# A helical minibinder and a winged helix-turn-helix domain

The target, a winged helix-turn-helix domain-containing protein from Paenibacillus: MQNHVRRIFERQAKADPVKITAKDIELDIDGFRCIIDGMNIELTQKEFHLLQNLMLNEGRTMTRDYLLNTVWGYDYYNESRVVDNHIKNIRPKLGTYSTSIKTVISVGYKYEKNI

The starting design, an 85-residue minibinder: MSEQEEILARFFRRMLRYGFPGQAYRLANQVRYLKREDAASLKELRELEEEFEEALKRMAENGDHEAVFEVMDKLFRYLRRRAEQ

Structure prediction before any mutation:
């Protein structure tokens, strides 16, 4: 589904390349690549978009309901625990940068780049 | 690509770029079933795109996401109406 859908829309005459670069992590949104220290890190589609959401809103606490809505969509039947489970899977993949995803107890998560 | 498809493709890319991938993939799934638009339907779609661009600017300037969700809701209502015809 995703590759077919992306191919339909990738033929726009003008591409706006978008990269999110934090001090520790680089996301290539158009290429669906997560790069840490020059290495591609394999993320599932949901893991990629969840990390993308947090990094786009760096410094802002994102509620579980917001993340569920924007990553999984309005029509997707899920409980907010799905967000927690994906964060649990993302963190080990980030290696030494796992601490950039902060848990905000009773609220959700936020991304803060390390100083 | 038709004008309708070009506008919807821009919605899709902006939804992905600004952190609404769930809505982007929902949009892409629904576009598959759309029929050719008439002039009135295209006018409505162009107006929605203008609203979306303004909503994204407001979100970027002051962090207010509400207008973006409102425009996306209007877009999905538009798509449902078109799919039923």
């Amino acid at each position: 589904m995703q590759n077919h859908v992306r191919r339909i829309f990738e033929r726009q005459a003008k591409a706006d390349p978008v990269k999110i670069t934090a001090k520790d992590i680089e996301l290539d949104i158009d290429g669906f690549r997560c790069i840490i220290d020059g290495m591609n890190i394999e993320l599932t589609q949901k893991e990629f978009h969840l990390l993308q959401n947090l990094m786009l809103n760096e410094g802002r606490t994102m509620t579980r309901d917001y993340l569920l809505n924007t990553v999984w969509g309005y029509d997707y039947y899920n409980e907010s625990r799905v967000v927690d489970n994906h964060i649990k899977n993302i963190r080990p993949k980030l290696g030494t940068y796992s601490t950039s995803i902060k848990t905000v107890i009773s609220v959700g998560y936020k991304y803060e780049k390390n100083i | 690509m038709s004008e309708q498809e070009e506008i919807l493709a821009r919605f899709f890319r902006r939804m992905l770029r600004y952190g609404f991938p769930g809505q982007a993939y929902r949009l892409a799934n629904q576009v598959r079933y759309l029929k050719r638009e008439d002039a009135a339907s295209l006018k409505e779609l162009r107006e929605l795109e203008e609203e979306f661009e303004e909503a994204l600017k407001r979100m970027a300037e002051n962090g207010d996401h509400e207008a973006v969700f409102e425009v996306m809701d209007k877009l999905f209502r538009y798509l449902r109406r078109r799919a039923e015809q």

The binder's first helix lies against target F9 and reaches D16. The following loop and the start of helix 2 meet target H49, N53, N69 and T70, while helix 4 rests on target Y66. All structures and changes in binding described here are computed predictions rather than laboratory observations. Each round starts from the working design, the best sequence so far.

## Helices 1, 2 and 4

Round 1 tests Y25K+R26V+H65W. Binder Y25 and R26, in helix 2, only graze the target, while H65 in helix 4 hydrogen-bonds to target R60 and Y66. For this variant, predicted affinity declines sharply. No reliable complex emerges. Tryptophan may be too bulky for the histidine's polar site, but the three effects cannot be separated.

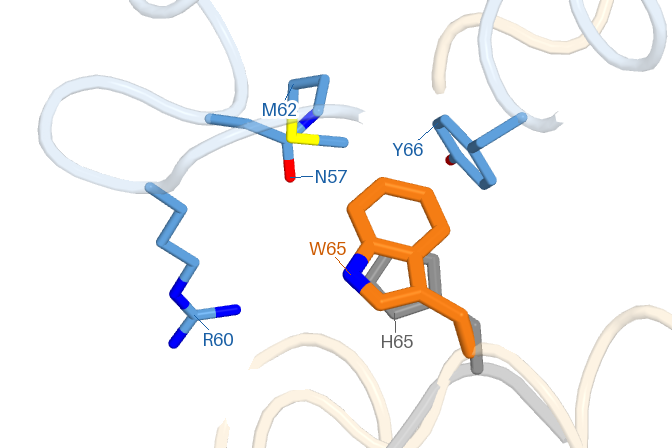
H65W beside target N57, R60 and Y66, with the old side chain gray, the new one orange and target residues blue. The close-ups each come from a single predicted structure, whose polar contacts are dashed; the text follows the consensus of the predictions, so the two can differ.

Round 2 tests F12Y+N29D+R32E. Binder F12, in helix 1, lies against target F9; N29 and R32 in helix 2 brush the target's N-terminal end. With these in place, predicted binding rises, and all three enter the working design. Y12 touches target R6, F9 and E10 and hydrogen-bonds to E10, while E32 bonds to target N3, which D29 skims. Tyrosine plausibly helps by keeping the ring and adding a hydroxyl, though its share of the gain is unknown.

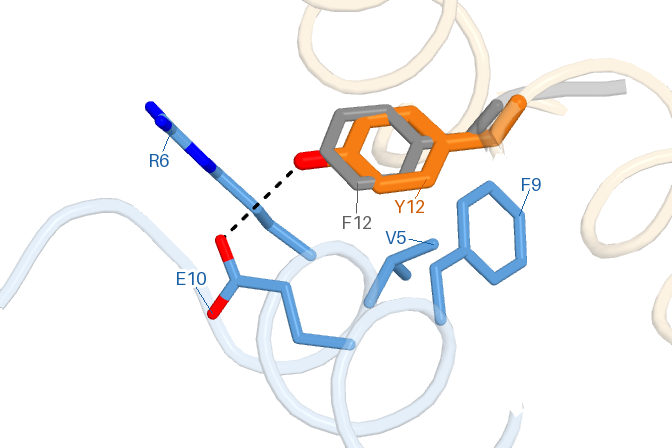
F12Y beside target R6, F9 and E10.

Round 3 tests P21E+E32M+F69Y. Binder P21 opens helix 2 against target H49 and T70, E32 bonds to target N3, and F69 in helix 4 rests on target Y66 and T70. Once these are made, the modelled interaction is severely undermined. The binder has no dependable placement. Adding polar groups at two nonpolar contacts is a possible cause.

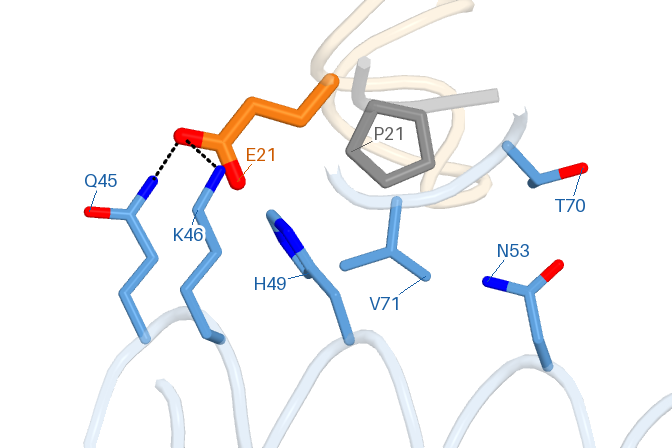
P21E beside target K46, H49 and T70.

Round 4 tests E6W+R13Q+G22V. In binder helix 1, E6 has no lasting contact and R13 touches target A13; G22 in helix 2 shares a backbone hydrogen bond with target T70. For this variant, predicted affinity drops steeply. W6 reaches target I8 and Q13 target F9. V22 meets target V71, W72 and G73, but the backbone bond is gone, suggesting that a branched side chain holds the main chains apart.

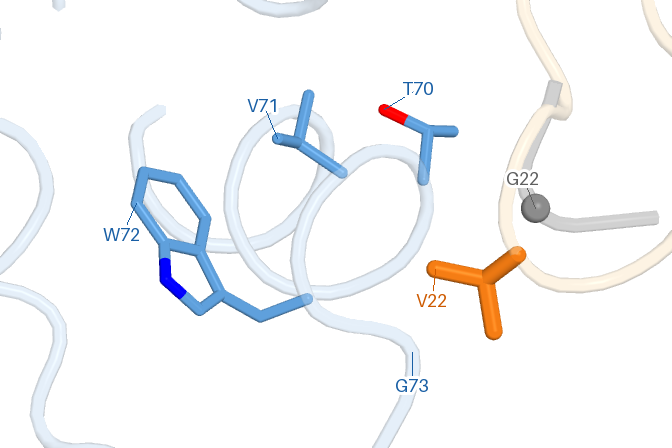
G22V beside target T70, V71, W72 and G73.

Round 5 tests A28V, where binder helix 2 touches target R6. With A28V in place, computed binding stays about level, and alanine remains. Valine also reaches target F9, but binder Y25 and E32 lose some packing, which may cancel the benefit.

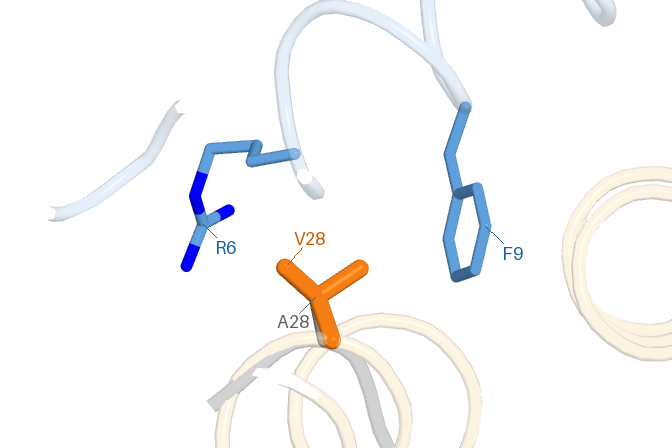
A28V beside target R6 and F9.

Round 6 tests Y18H+E32R+E84P. Binder Y18 grazes target L56 from the end of helix 1, E32 bonds to target N3, and E84 in helix 4 has no stable partner. Once these are made, the predicted interaction is roughly preserved, and the working design stands. H18 still grazes L56, while R32 gives up N3. Binder Y12 also loses target E10, so neither hydrogen bond appears indispensable.

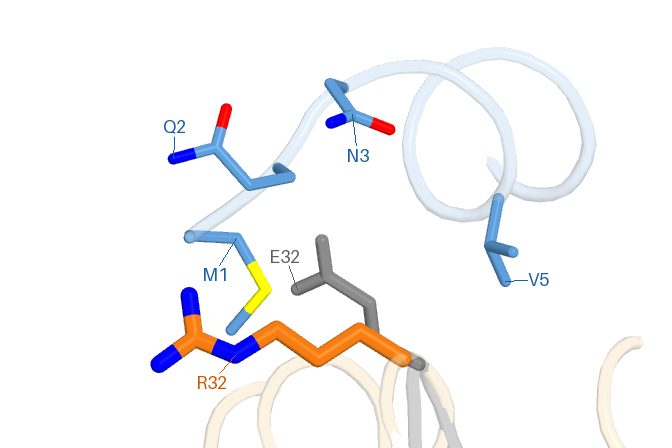
E32R beside target M1, N3 and V5.

## The first loop and its flanking helices

Round 7 tests G19H in the binder's first loop, where the glycine backbone hydrogen-bonds to target N53. For the G19H variant, predicted affinity declines greatly. No convincing bound arrangement is found. The loop may need glycine's small size or its access to backbone angles that other residues disfavor.

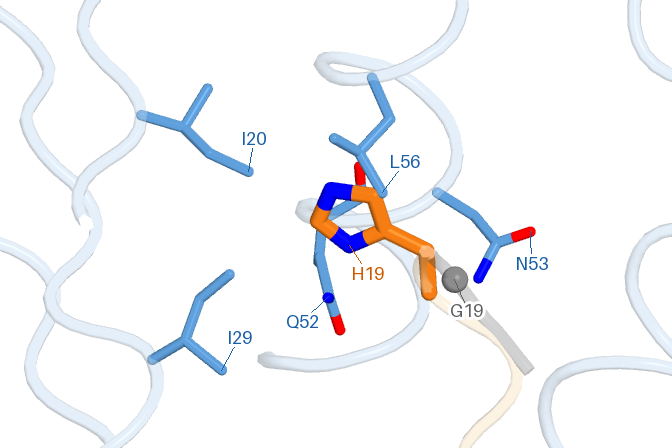
G19H laid onto the earlier design's pose, beside target Q52, N53 and L56.

Round 8 tests R13K, at the binder's contact with target A13. With R13K in place, modelled binding is essentially unchanged, and arginine stays. Lysine touches the same alanine, as seems reasonable for another long, positively charged side chain.

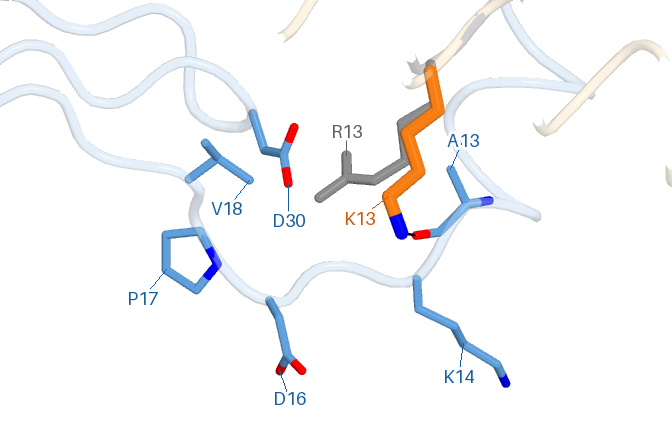
R13K beside target A13, K14 and D16.

Round 9 tests A9Y+Q23H+V31I. Binder A9 in helix 1 sits against target F9. In helix 2, Q23 hydrogen-bonds to the backbone and side chain of target N69, and V31 touches target V5. Once these are made, the predicted interaction is weakened. Y9 bonds to the backbone of target Q12 and A13, and I31 adds target F9, but H23 merely leans on N69. Binder Y12 and R17 also lose hydrogen bonds, so the new contacts may come at the expense of established ones.

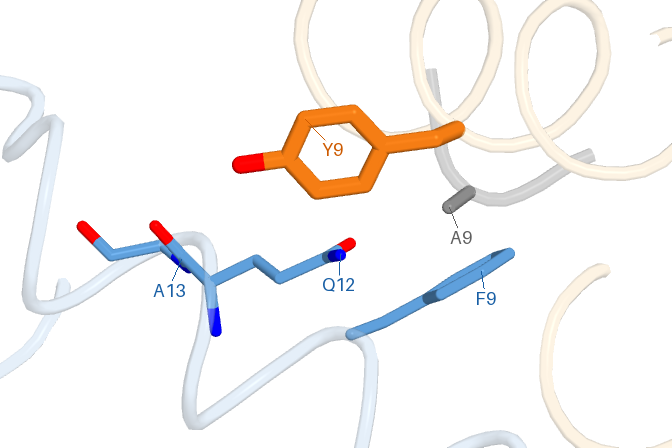
A9Y beside target F9, Q12 and A13.

Round 10 tests Q23L alone, replacing the binder amide that bonds to target N69. For the Q23L variant, computed affinity falls sharply. The complex no longer has a trustworthy geometry. Leucine is similar in size but its side chain cannot hydrogen-bond, which points to glutamine's polar tip as the useful feature.

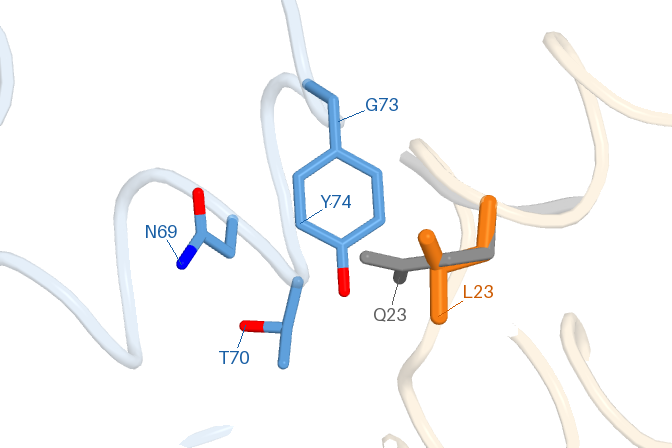
Q23L beside target N69, T70 and Y74.

## The rim of the interface

Round 11 tests Y18H+E47R+E70R. Binder Y18 lightly touches target L56, while E47 in helix 3 and E70 in helix 4 make no persistent contact. With these in place, predicted binding rises, and all three are carried forward. The new residues gain no contacts, although binder G63 and H65 now engage target R60, and H65 loses its bond to target Y66. Local contacts do not explain the gain; a more positive overall charge or a small shift of helix 4 might.

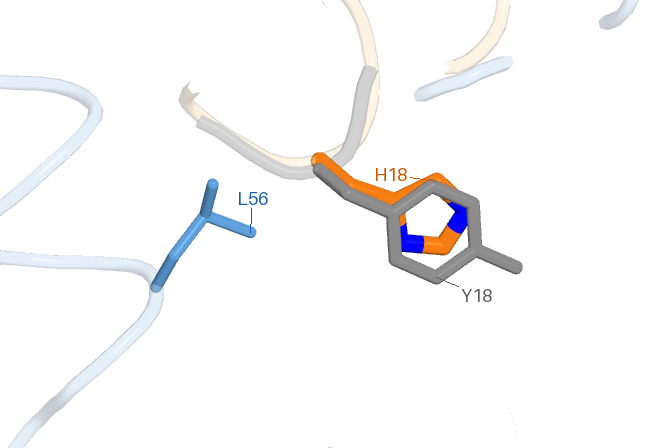
Y18H beside target L56.

## The start of helix 2 and its neighbors

Round 12 tests G22A, at the binder's backbone bond to target T70. Once G22A is made, the modelled interaction is strengthened, and alanine joins the working design. It keeps that bond and adds contact with target W72, although binder Q23 loses its bond to the side chain of target N69. A methyl group apparently fills space without parting the backbones.

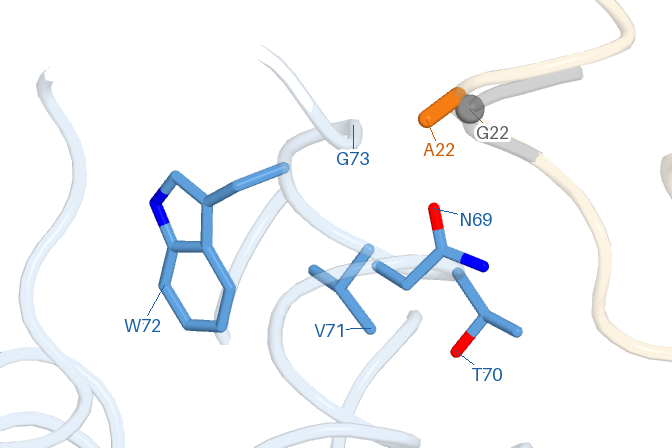
G22A beside target N69, T70 and W72.

Round 13 tests G19Y, at the binder loop's backbone bond to target N53. For the G19Y variant, predicted affinity declines steeply. As with histidine, no reliable placement emerges, reinforcing the inference that this turn cannot accommodate a bulky ring.

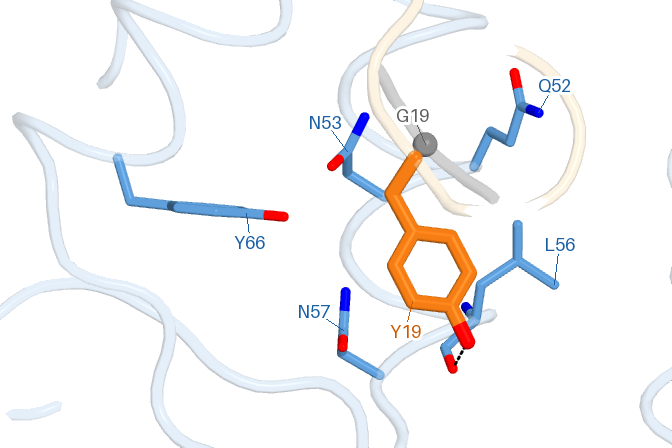
G19Y beside target N53, L56 and Y66.

Round 14 tests Y12F+R13Y+A22E. Binder Y12 contacts target R6, F9 and E10, R13 touches target A13, and A22 meets target T70 and W72. With these in place, predicted binding falls. F12 retains only target F9, and Y13 makes only glancing contacts. E22 keeps the backbone bond and lies along target V71 to G73. The losses in helix 1 may be responsible, though a cost from glutamate's charge cannot be excluded.

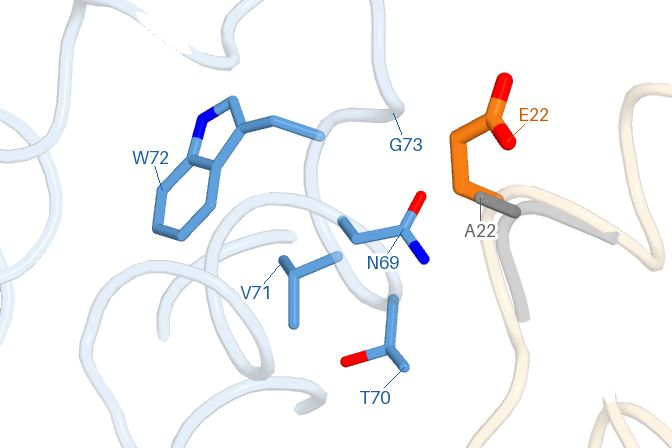
A22E beside target T70, V71, W72 and G73.

Round 15 tests A9T+R17Q+P21M. Binder A9 touches target F9, and P21 target H49 and T70. R17 in helix 1 forms salt bridges with target D16 and D30 and bonds to nearby backbone. Once these are made, the computed interaction is greatly weakened. T9 and M21 stay in contact, but Q17 only skims the surface, and binder Y12 loses target R6 and E10. Removing a positive charge from two aspartates is a likely contributor, though it is not tested alone.

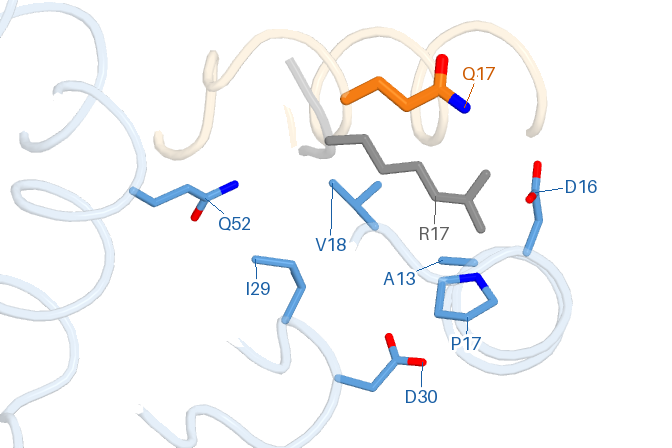
R17Q beside target D16, V18 and D30.

Round 16 tests Y12Q+A22G+Y25L. Binder Y12 lies on target R6, F9 and E10, and A22 on target W72; Y25 by now touches target R6 and hydrogen-bonds to target Q45 and H49. For this variant, predicted affinity declines. Q12 turns to the backbone of target R6 and I8, G22 loses W72, and L25 makes little contact. Reversing G22A probably accounts for some of the loss, and removing the tyrosines may add to it.

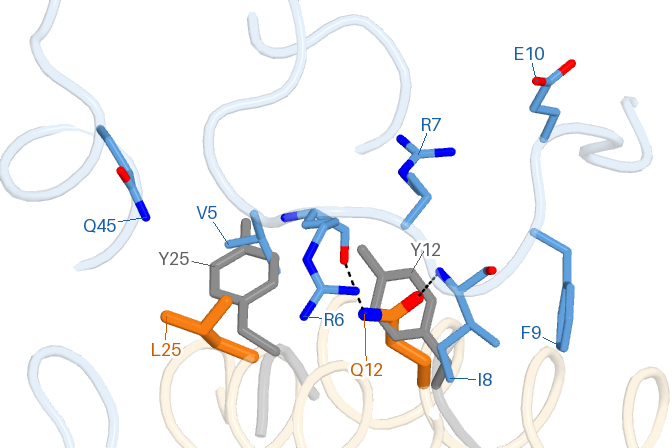
Y12Q and Y25L beside target R6, F9, E10 and Q45.

Round 17 tests P21R, where the binder's proline rests on target H49 and T70. With P21R in place, modelled binding falls. R21 gains hydrogen bonds to the backbone of target T70 and V71 but brings its charge close to target K46, and binder R17 loses its salt bridge to target D16. Repulsion may contribute, yet variants with glutamate or methionine here also fare poorly, so proline's compact, rigid ring may matter more than charge.

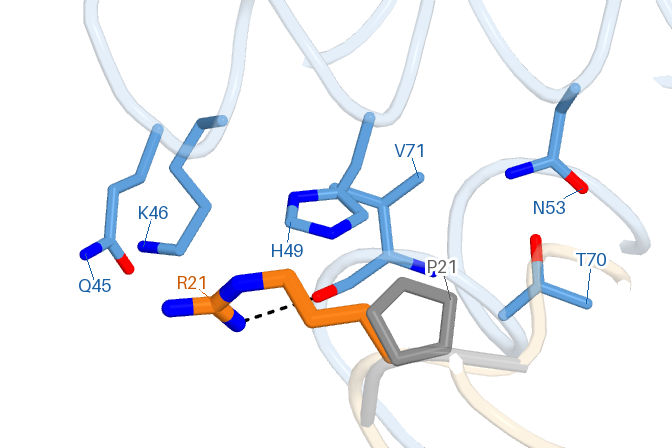
P21R beside target K46, H49, T70 and V71.

Round 18 tests A28E+A60V+E84A. Binder A28 touches target R6; A60 in helix 3 and E84 have no lasting contacts. Once these are made, the predicted interaction remains much as in the working design, which is retained. None of the new residues engages the target steadily, so E28 forms no stable salt bridge with target R6. Position 28 seems tolerant.

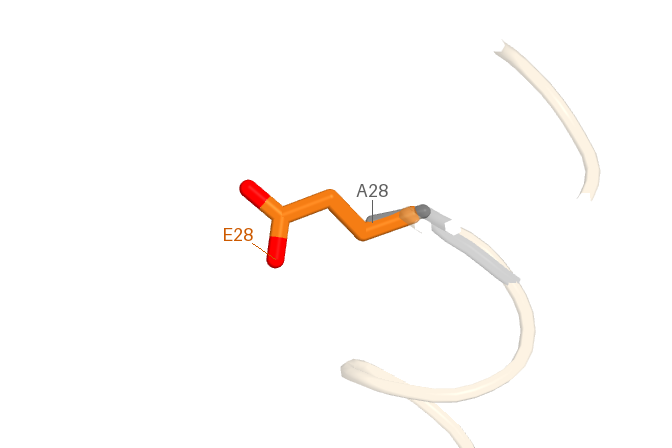
A28E, with the old binder laid onto the new pose and no target residue near enough to draw.

Round 19 tests L8F+A22I+Q23E. Binder L8 in helix 1 grazes target F9, while A22 and Q23 bond to the backbone of target T70 and N69, respectively. For this variant, predicted affinity declines sharply. F8 settles against F9 and I22 against target V71 to G73, but both bonds disappear. Isoleucine, like valine, branches close to the backbone and may wedge the chains apart, while glutamate lacks glutamine's hydrogen-bond donor.

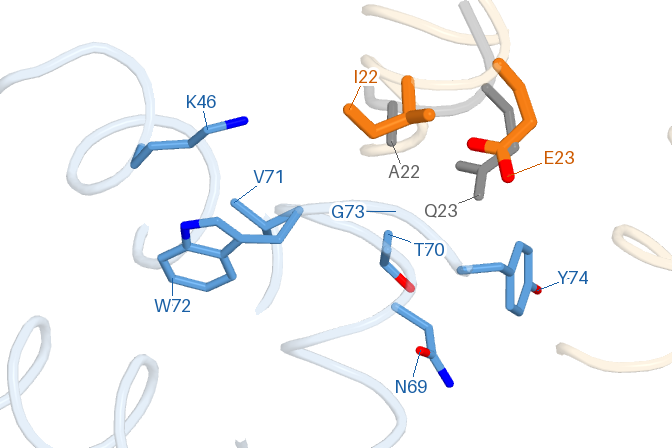
A22I and Q23E beside target N69, T70, W72 and Y74.

## The whole interface

The best design carries F12Y+Y18H+G22A+N29D+R32E+E47R+E70R and is predicted to bind far better than the start, in a confidently modelled complex.

Its sequence: MSEQEEILARFYRRMLRHGFPAQAYRLADQVEYLKREDAASLKELRRLEEEFEEALKRMAENGDHEAVFRVMDKLFRYLRRRAEQ

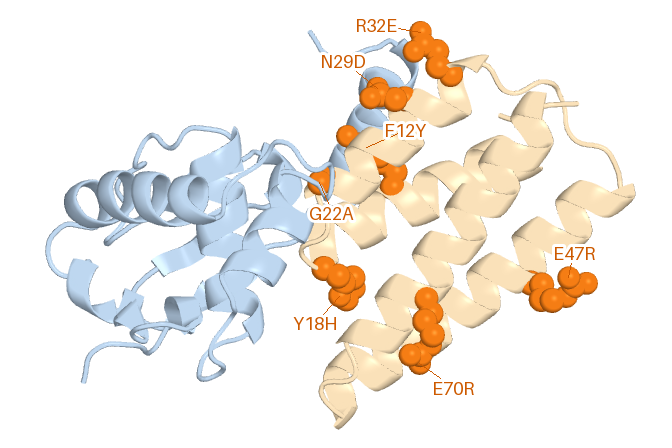
The final complex, with the target pale blue, the binder pale orange and side chains that differ from the start as orange spheres.

The predictions most clearly favor a close fit at the binder's first loop and the start of helix 2: glycine at 19 by target N53, proline at 21 against target H49 and T70, alanine at 22 by target W72, and glutamine at 23 bonding to target N69. Single substitutions support each choice. Combined substitutions suggest, less firmly, arginine at 17 for target D16 and D30, tyrosine at 12 over target F9, tyrosine at 25 by target Q45 and H49, and retaining binder H65 and F69 against target Y66.

They disfavor bulky rings at binder position 19, replacing the proline at 21, valine or isoleucine at 22, and removing the amide at 23. On this target, added side-chain contact is not expected to repay lost backbone hydrogen bonds at N69 and T70.